Fitting a nanobody to the helices and loops of a restriction endonuclease

A surface that mixes greasy side chains with charges and exposed backbone poses an awkward chemical problem. A binder has to cover the nonpolar parts without crowding them, while offering partners to the polar groups it takes away from water. The surface here belongs to a type II restriction endonuclease from Bacillaceae, and the binder is a 121-residue nanobody.

Target sequence: MEEEIEYAVSQFDDFPATADMAEIARQIHHEVYKRKPFTPDLIILEWVKTEYSTFKALERHLYQEYLTEPFGEVEFLVEVSNTILNRRKSRAGKSLEHHVDYLFSSFNLPFSHPGRSEGNKKPDFLLPSNAAYADMSYPASDLIFLGSKTTCKDRWRQILNEANRIERKHLLTLQQGISPNQLNEMEDEKVTLVVPKPYHTLYPEQYRDRLWTVEKFIQFAVEKYKY

Starting nanobody: QVQLVESGGGLVQAGGSLRLSCAASGYTGNIRMMGWFRQAPGKEREGVAAMPVSVFVTLYADSVKGRFTISRDKGKNTVYLQMDSLKPEDTATYYCAAFVRDDSGILSPQWGQGTQVTVSS

A model of the two together, with the target as the first chain:
Amino acid sequence: MEEEIEYAVSQFDDFPATADMAEIARQIHHEVYKRKPFTPDLIILEWVKTEYSTFKALERHLYQEYLTEPFGEVEFLVEVSNTILNRRKSRAGKSLEHHVDYLFSSFNLPFSHPGRSEGNKKPDFLLPSNAAYADMSYPASDLIFLGSKTTCKDRWRQILNEANRIERKHLLTLQQGISPNQLNEMEDEKVTLVVPKPYHTLYPEQYRDRLWTVEKFIQFAVEKYKY
Amino acid sequence: QVQLVESGGGLVQAGGSLRLSCAASGYTGNIRMMGWFRQAPGKEREGVAAMPVSVFVTLYADSVKGRFTISRDKGKNTVYLQMDSLKPEDTATYYCAAFVRDDSGILSPQWGQGTQVTVSS
């Protein structure tokens, strides 16, 4: 893994776009694991972890001179640090949705990314399409909403006003545990959490039956749209 | 124009194992996914397992998870279904499917002729 990452990042003189970074990470992962099969839940985690490692190696590569030379002025150190932090912040969250797009495309699921709904709102994913959502003759019960948030604390409520035709909304998160109070509020608002399987044991035991896996979400979409 | 040939079906005792294989030939370059479906008498055809050609990720029906394993050969044109811990309710005709994208981008299944799996109690 590390050798493939170091080779890949040595080819860059700047940060690629977030979608390209995600693709590079998936290619690195594929080169290391070749034909080893993964579940949807494991592969999403694997790609996100590989992308994080690749991005960190790229930072070290591109910022090497700042890491090996003394900063002469405190203000210069602050400027470099702010640039790094702002890049990380602006790119946060894009990783997950890029990998989900690729995974859904690999299974040939019909979807729009980004979605488009009322008031120019842009859900992460609408299934089967933006056109179906806009067509009031298309059954609302056959529409699927999927939001994606790497962490979802209080910001999960943002999805409640996206896509009002869809009563029960799905939210994919990598959050490693959510309080019982938040989980009860999500159920009261008809939000189904999709959580990668390895993280289910980090949630309160009595709430685990409410959690979907990424695999279950894909099965649900496949069954609804009957290839 | 894809041709699919299944093999490996048969009669087996409950708790036994079978391995199905499916070879795709013809215009295979547009295959996007391969998988296994089954149909018991009087029931609708249901999905069993699937695997995209572009990524080594597996999808299983809940009824077979942990007992069945889908895999594919070095190329992307042969798919296998290892069926362990077989139950009488697994008795069905098993169909190989290849999902092919046409020039218009429409994805449609191509089906094999099927192979019978019978699990006796």

Residues are numbered sequentially along each chain, without an antibody numbering scheme. All structures here are computed, and every effect comes from a model's rating of the interface rather than from a measurement.

At the start, the nanobody's CDR2 lies against target P40, I43, W47 and F107 and pairs its backbone with that of target F38. CDR1 also reaches F107, while CDR3 touches target N108 and Y227. Each variant is compared with the parent, meaning the best design so far.

1. V57->Y changes a CDR2 valine that rests against target P40, I43, L103 and F107. The variant is a far poorer predicted binder, and the starting design remains the parent. The model cannot place it with confidence, so there are no new contacts to read. A likely explanation is that a tyrosine ring is too large for the nonpolar space that valine occupies.

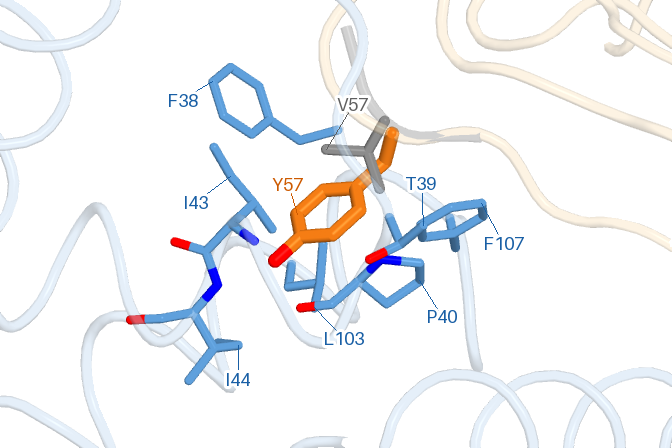
V57->Y laid onto the parent's pose, with the old side chain in gray, the new one in orange and target residues, including P40, I43, L103 and F107, in blue. These views use one predicted model apiece and draw its polar contacts as dashes; only those that persist from model to model count as bonds in the text.

2. P52->Y replaces a CDR2 proline that sits against target S106 and F107. This mutation is predicted to destabilize the complex severely and is dropped. Again no reliable pose emerges. Proline is compact and restricts the backbone, so tyrosine may crowd the target helix, change the shape of the loop, or both.

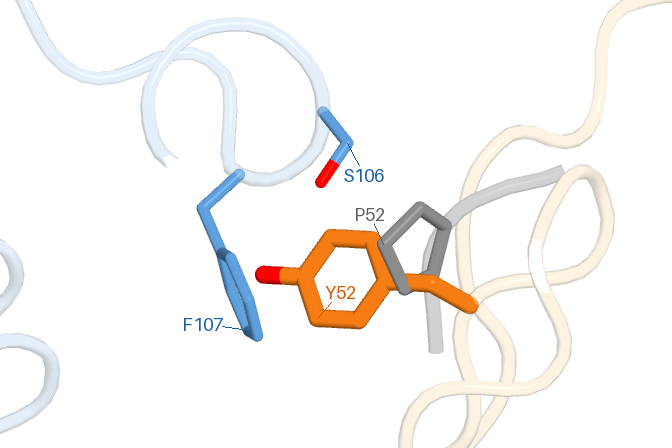
P52->Y beside target S106 and F107.

3. R32->N alters a CDR1 arginine that only grazes target S106 and N108. The variant is superior by the score and becomes the parent. Asparagine brushes the same two residues just as lightly, so the contacts do not explain the gain. A short, neutral amide may simply be easier to accommodate here than a long, charged side chain.

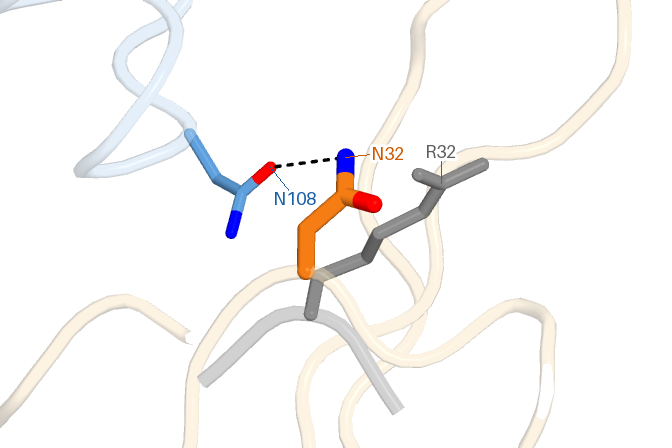
R32->N near target N108.

4. F56->N swaps a CDR2 ring that leans on target R35, at a position whose backbone hydrogen-bonds to the backbone of target F38. Predicted binding is about the same, and the parent keeps F56. The asparagine preserves the backbone bond, touches target P37 and hydrogen-bonds to the backbone of target K34. Elsewhere, binder E44 gains a salt bridge with target K226. The ring appears dispensable, perhaps because the main chain does much of the work at this position.

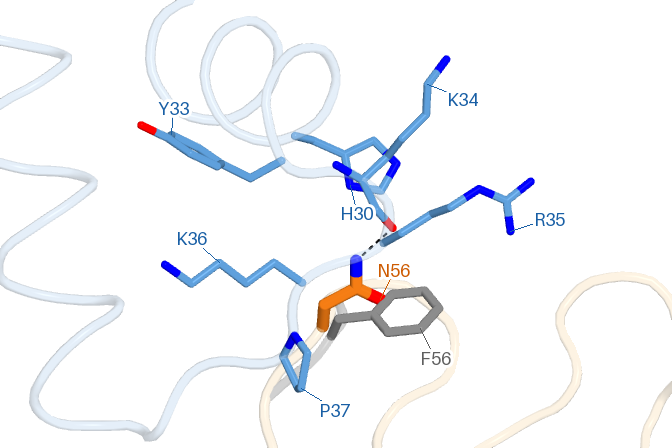
F56->N alongside target K34, R35, K36 and P37.

5. S54->H/V55->I changes two neighbors in CDR2: a serine in faint contact with target Y102 and S106, and a valine that rests on target W47. The variant is expected to be a stronger binder, and both mutations are carried forward. H54 only skims target H30, while I55 touches W47, Y102 and S106. Binder N32 gains a hydrogen bond to the backbone of target S105, and binder F56 adds contacts with target K36 and P37, though binder V57 loses target L103. Isoleucine's extra carbon plausibly fills the space better, but neither mutation is tested alone, so the credit belongs to the pair.

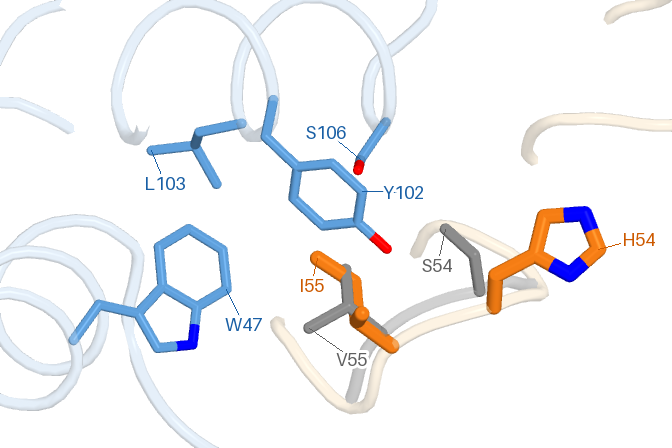
S54->H/V55->I with target W47, Y102, L103 and S106.

6. I55->L rearranges the branching of the side chain that now touches target W47, Y102 and S106. The result is a poorer predicted binder, so I55 stays. Leucine reaches the same three residues, but the hydrogen bond from binder N32 to the target S105 backbone disappears. Since the two side chains are isomers, shape is the likely cause: leucine may seat the loop a little differently, with consequences for nearby CDR1.

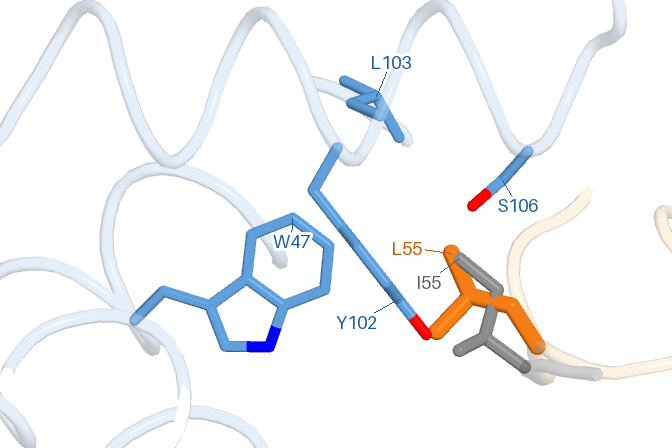
I55->L among target W47, Y102, L103 and S106.

7. L107->R puts a charged side chain in place of a CDR3 leucine that lies against target N108. The mutation is predicted to stabilize the complex, and this variant becomes the parent. The arginine itself makes no lasting contact with the target, but its neighbors pick some up. The backbone of binder V100 hydrogen-bonds to N108, binder R101 bonds to the backbone of target L109, and binder I106 settles against N108. The benefit seems indirect, with arginine perhaps favoring the solvent and letting CDR3 lie better against this target loop.

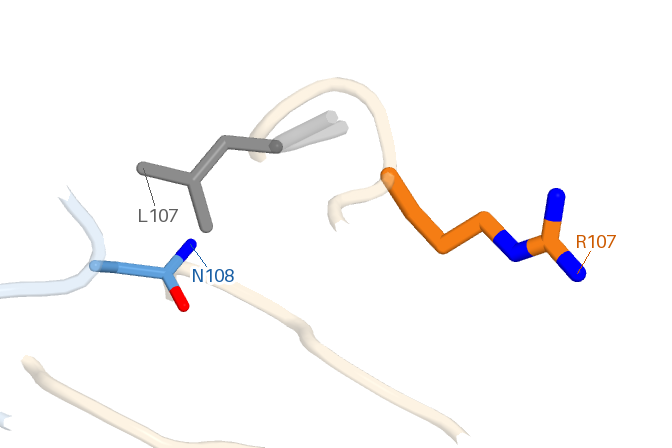
L107->R near target N108.

8. I55->F brings an aromatic ring to the position where isoleucine meets target W47, Y102 and S106. This variant is expected to be a much weaker binder and is set aside. Phenylalanine keeps those partners and adds target H30 and L103, while binder N32 gains a bond to the S106 backbone. However, N32 no longer nestles against target N108, binder V100 loses its bond to N108, and binder V57 leaves target T39. The rigid ring probably wedges the surrounding loops out of place, showing that a residue can touch more of the target while the whole interface suffers.

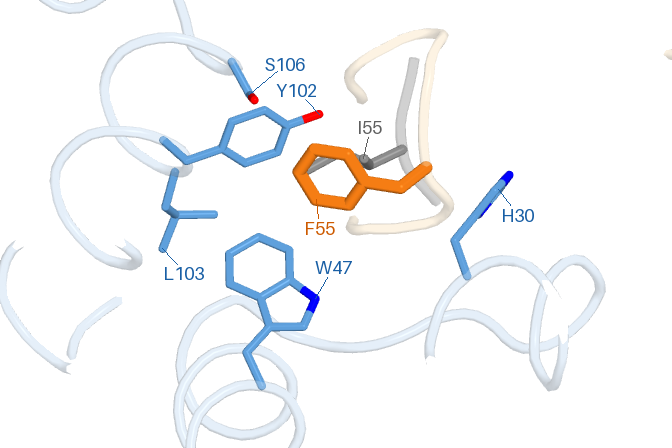
I55->F with target H30, W47, Y102, L103 and S106.

9. V57->Y is tried in the current parent, where the valine contacts target T39, P40, I43 and F107. By the score it is far inferior, and valine is retained. This time there is a pose to inspect, and the nanobody has shifted. Y57 touches target P40, F107 and E215 but not T39 or I43. Binder F37 gains contact with target Y227, and binder R101 forms a salt bridge with target D101. Meanwhile, binder N32 loses its hold on target N108, and binder R45 loses its backbone bond to target K226. The shift suggests that tyrosine cannot fit where valine does and displaces the binder.

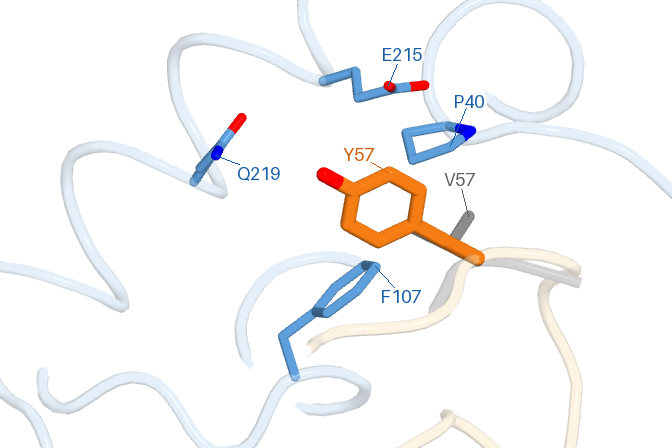
V57->Y with the parent laid onto the variant's pose, showing target P40, F107, E215 and Q219.

10. I55->M/V57->I alters both the isoleucine on target W47, Y102 and S106 and the valine on target T39, P40, I43 and F107. Predicted stability is essentially unchanged, so the parent stands. M55 touches target H30 and Y102 and gives up W47 and S106. I57 contacts P40, I43, L103, F107 and also W47. The larger residue at 57 may cover what methionine leaves open, although the pair cannot tell us whether either mutation is neutral alone.

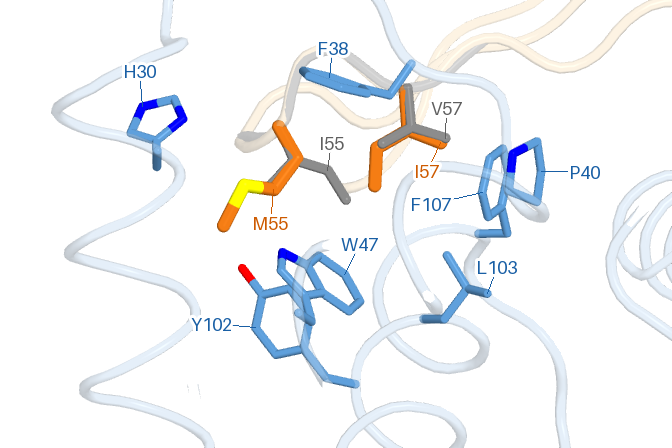
I55->M/V57->I amid target H30, P40, W47, Y102, L103 and F107.

11. F56->T puts a small polar residue in place of the ring, which in this parent lies along target R35, K36 and P37. The variant is neither a better nor a poorer predicted binder to any clear degree, and it is not kept. Threonine touches all three residues and retains the backbone bond to target F38. As with asparagine, this suggests that the loop does not need a large hydrophobic partner.

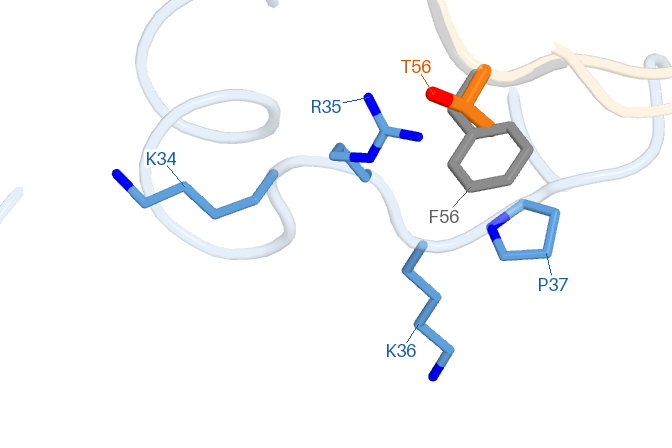
F56->T along target K34, R35, K36 and P37.

12. F56->Y adds a hydroxyl to the same ring beside target R35, K36 and P37. The score is about level with that of the parent, which is retained. Tyrosine loses R35 but keeps K36, P37 and the backbone bond to target F38. That bond is common to all four residues modelled here so far, which may be why side chains so different perform alike.

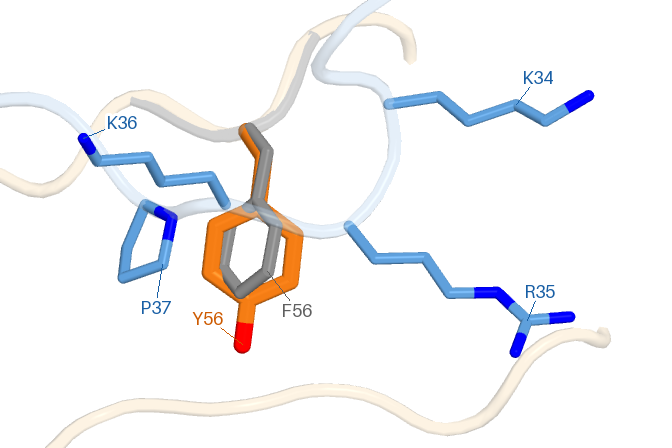
F56->Y next to target K34, R35, K36 and P37.

13. F56->L/V57->K replaces the ring on target R35, K36 and P37 together with the valine on target T39, P40, I43 and F107. The pair is predicted to destabilize the complex greatly, and neither mutation is carried forward. No trustworthy pose is found. Lysine is the likelier culprit, since burying a charge among nonpolar residues is costly and position 56 has tolerated varied replacements. That remains an inference, because the two changes are made together.

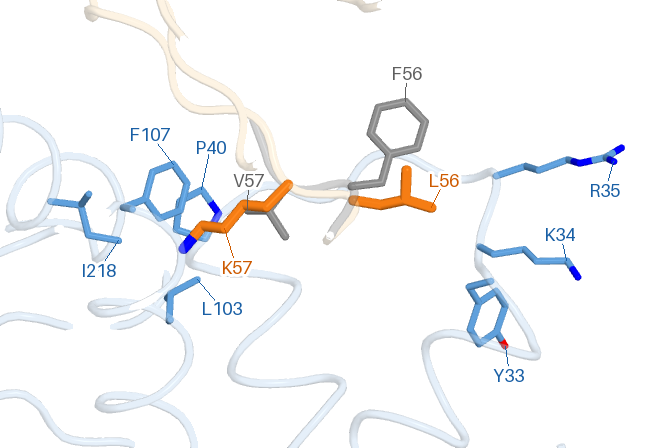
F56->L/V57->K laid onto the parent's pose, near target R35, P40, L103 and F107.

14. N32->S shortens the CDR1 asparagine, which lies against target N108 and hydrogen-bonds both to it and to the backbone of target S105. The variant is expected to bind about as strongly as the parent, and N32 stays. Serine keeps only the hydrogen bond to N108. In CDR3, binder R107 gains bonds to N108 and binder F99 reaches target K226, while V100 loses its bond to N108 and I106 loses N108 and target P110. These gains and losses may roughly cancel, suggesting more than one way to satisfy this polar loop.

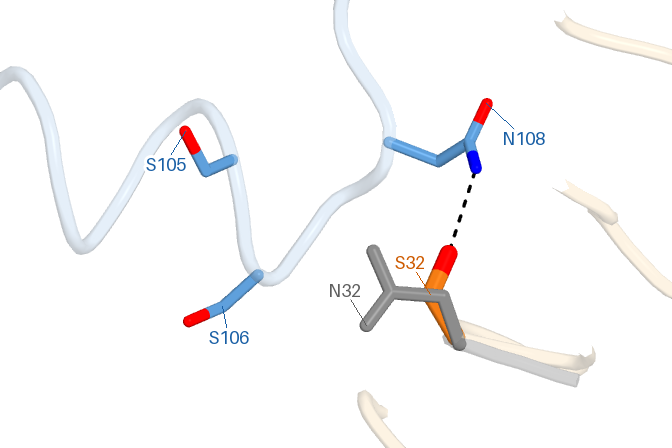
N32->S near target S105, S106 and N108.

The best design overall is variant 7, which carries R32->N/S54->H/V55->I/L107->R. It is a far better predicted binder than the starting nanobody, and its interface is modelled with confidence.

Final sequence: QVQLVESGGGLVQAGGSLRLSCAASGYTGNINMMGWFRQAPGKEREGVAAMPVHIFVTLYADSVKGRFTISRDKGKNTVYLQMDSLKPEDTATYYCAAFVRDDSGIRSPQWGQGTQVTVSS

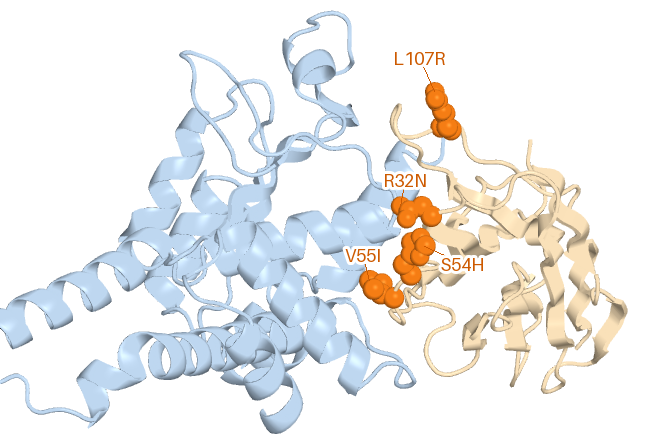
The final complex, with the target in pale blue, the nanobody in pale orange and the side chains that differ from the start as orange spheres.

For this target, the predictions favor a closely fitted, nonpolar CDR2. Binder M33, P52, V57 and L59 surround target F107, with V57 also reaching target P40 and I43. Position 57 suits a small branched side chain: valine, or isoleucine when paired with M55. At position 55, against target W47 and Y102, isoleucine is preferred to leucine and strongly preferred to phenylalanine. Position 56 accepts aromatic or small polar residues, all of which preserve the backbone pairing that positions 56 and 58 make with target F38.

Around that core, the predictions favor polar partners. Asparagine or serine at binder position 32 can hydrogen-bond to target N108, and arginine does better than leucine at binder position 107, apparently by helping the rest of CDR3 engage. Framework contacts with target E215, E223 and K226, including the salt bridge from binder K65 to E215, complete the interface, though no mutation tests them directly. The changes to avoid are tyrosine at 52 or 57, phenylalanine at 55 and, probably, a charge at 57.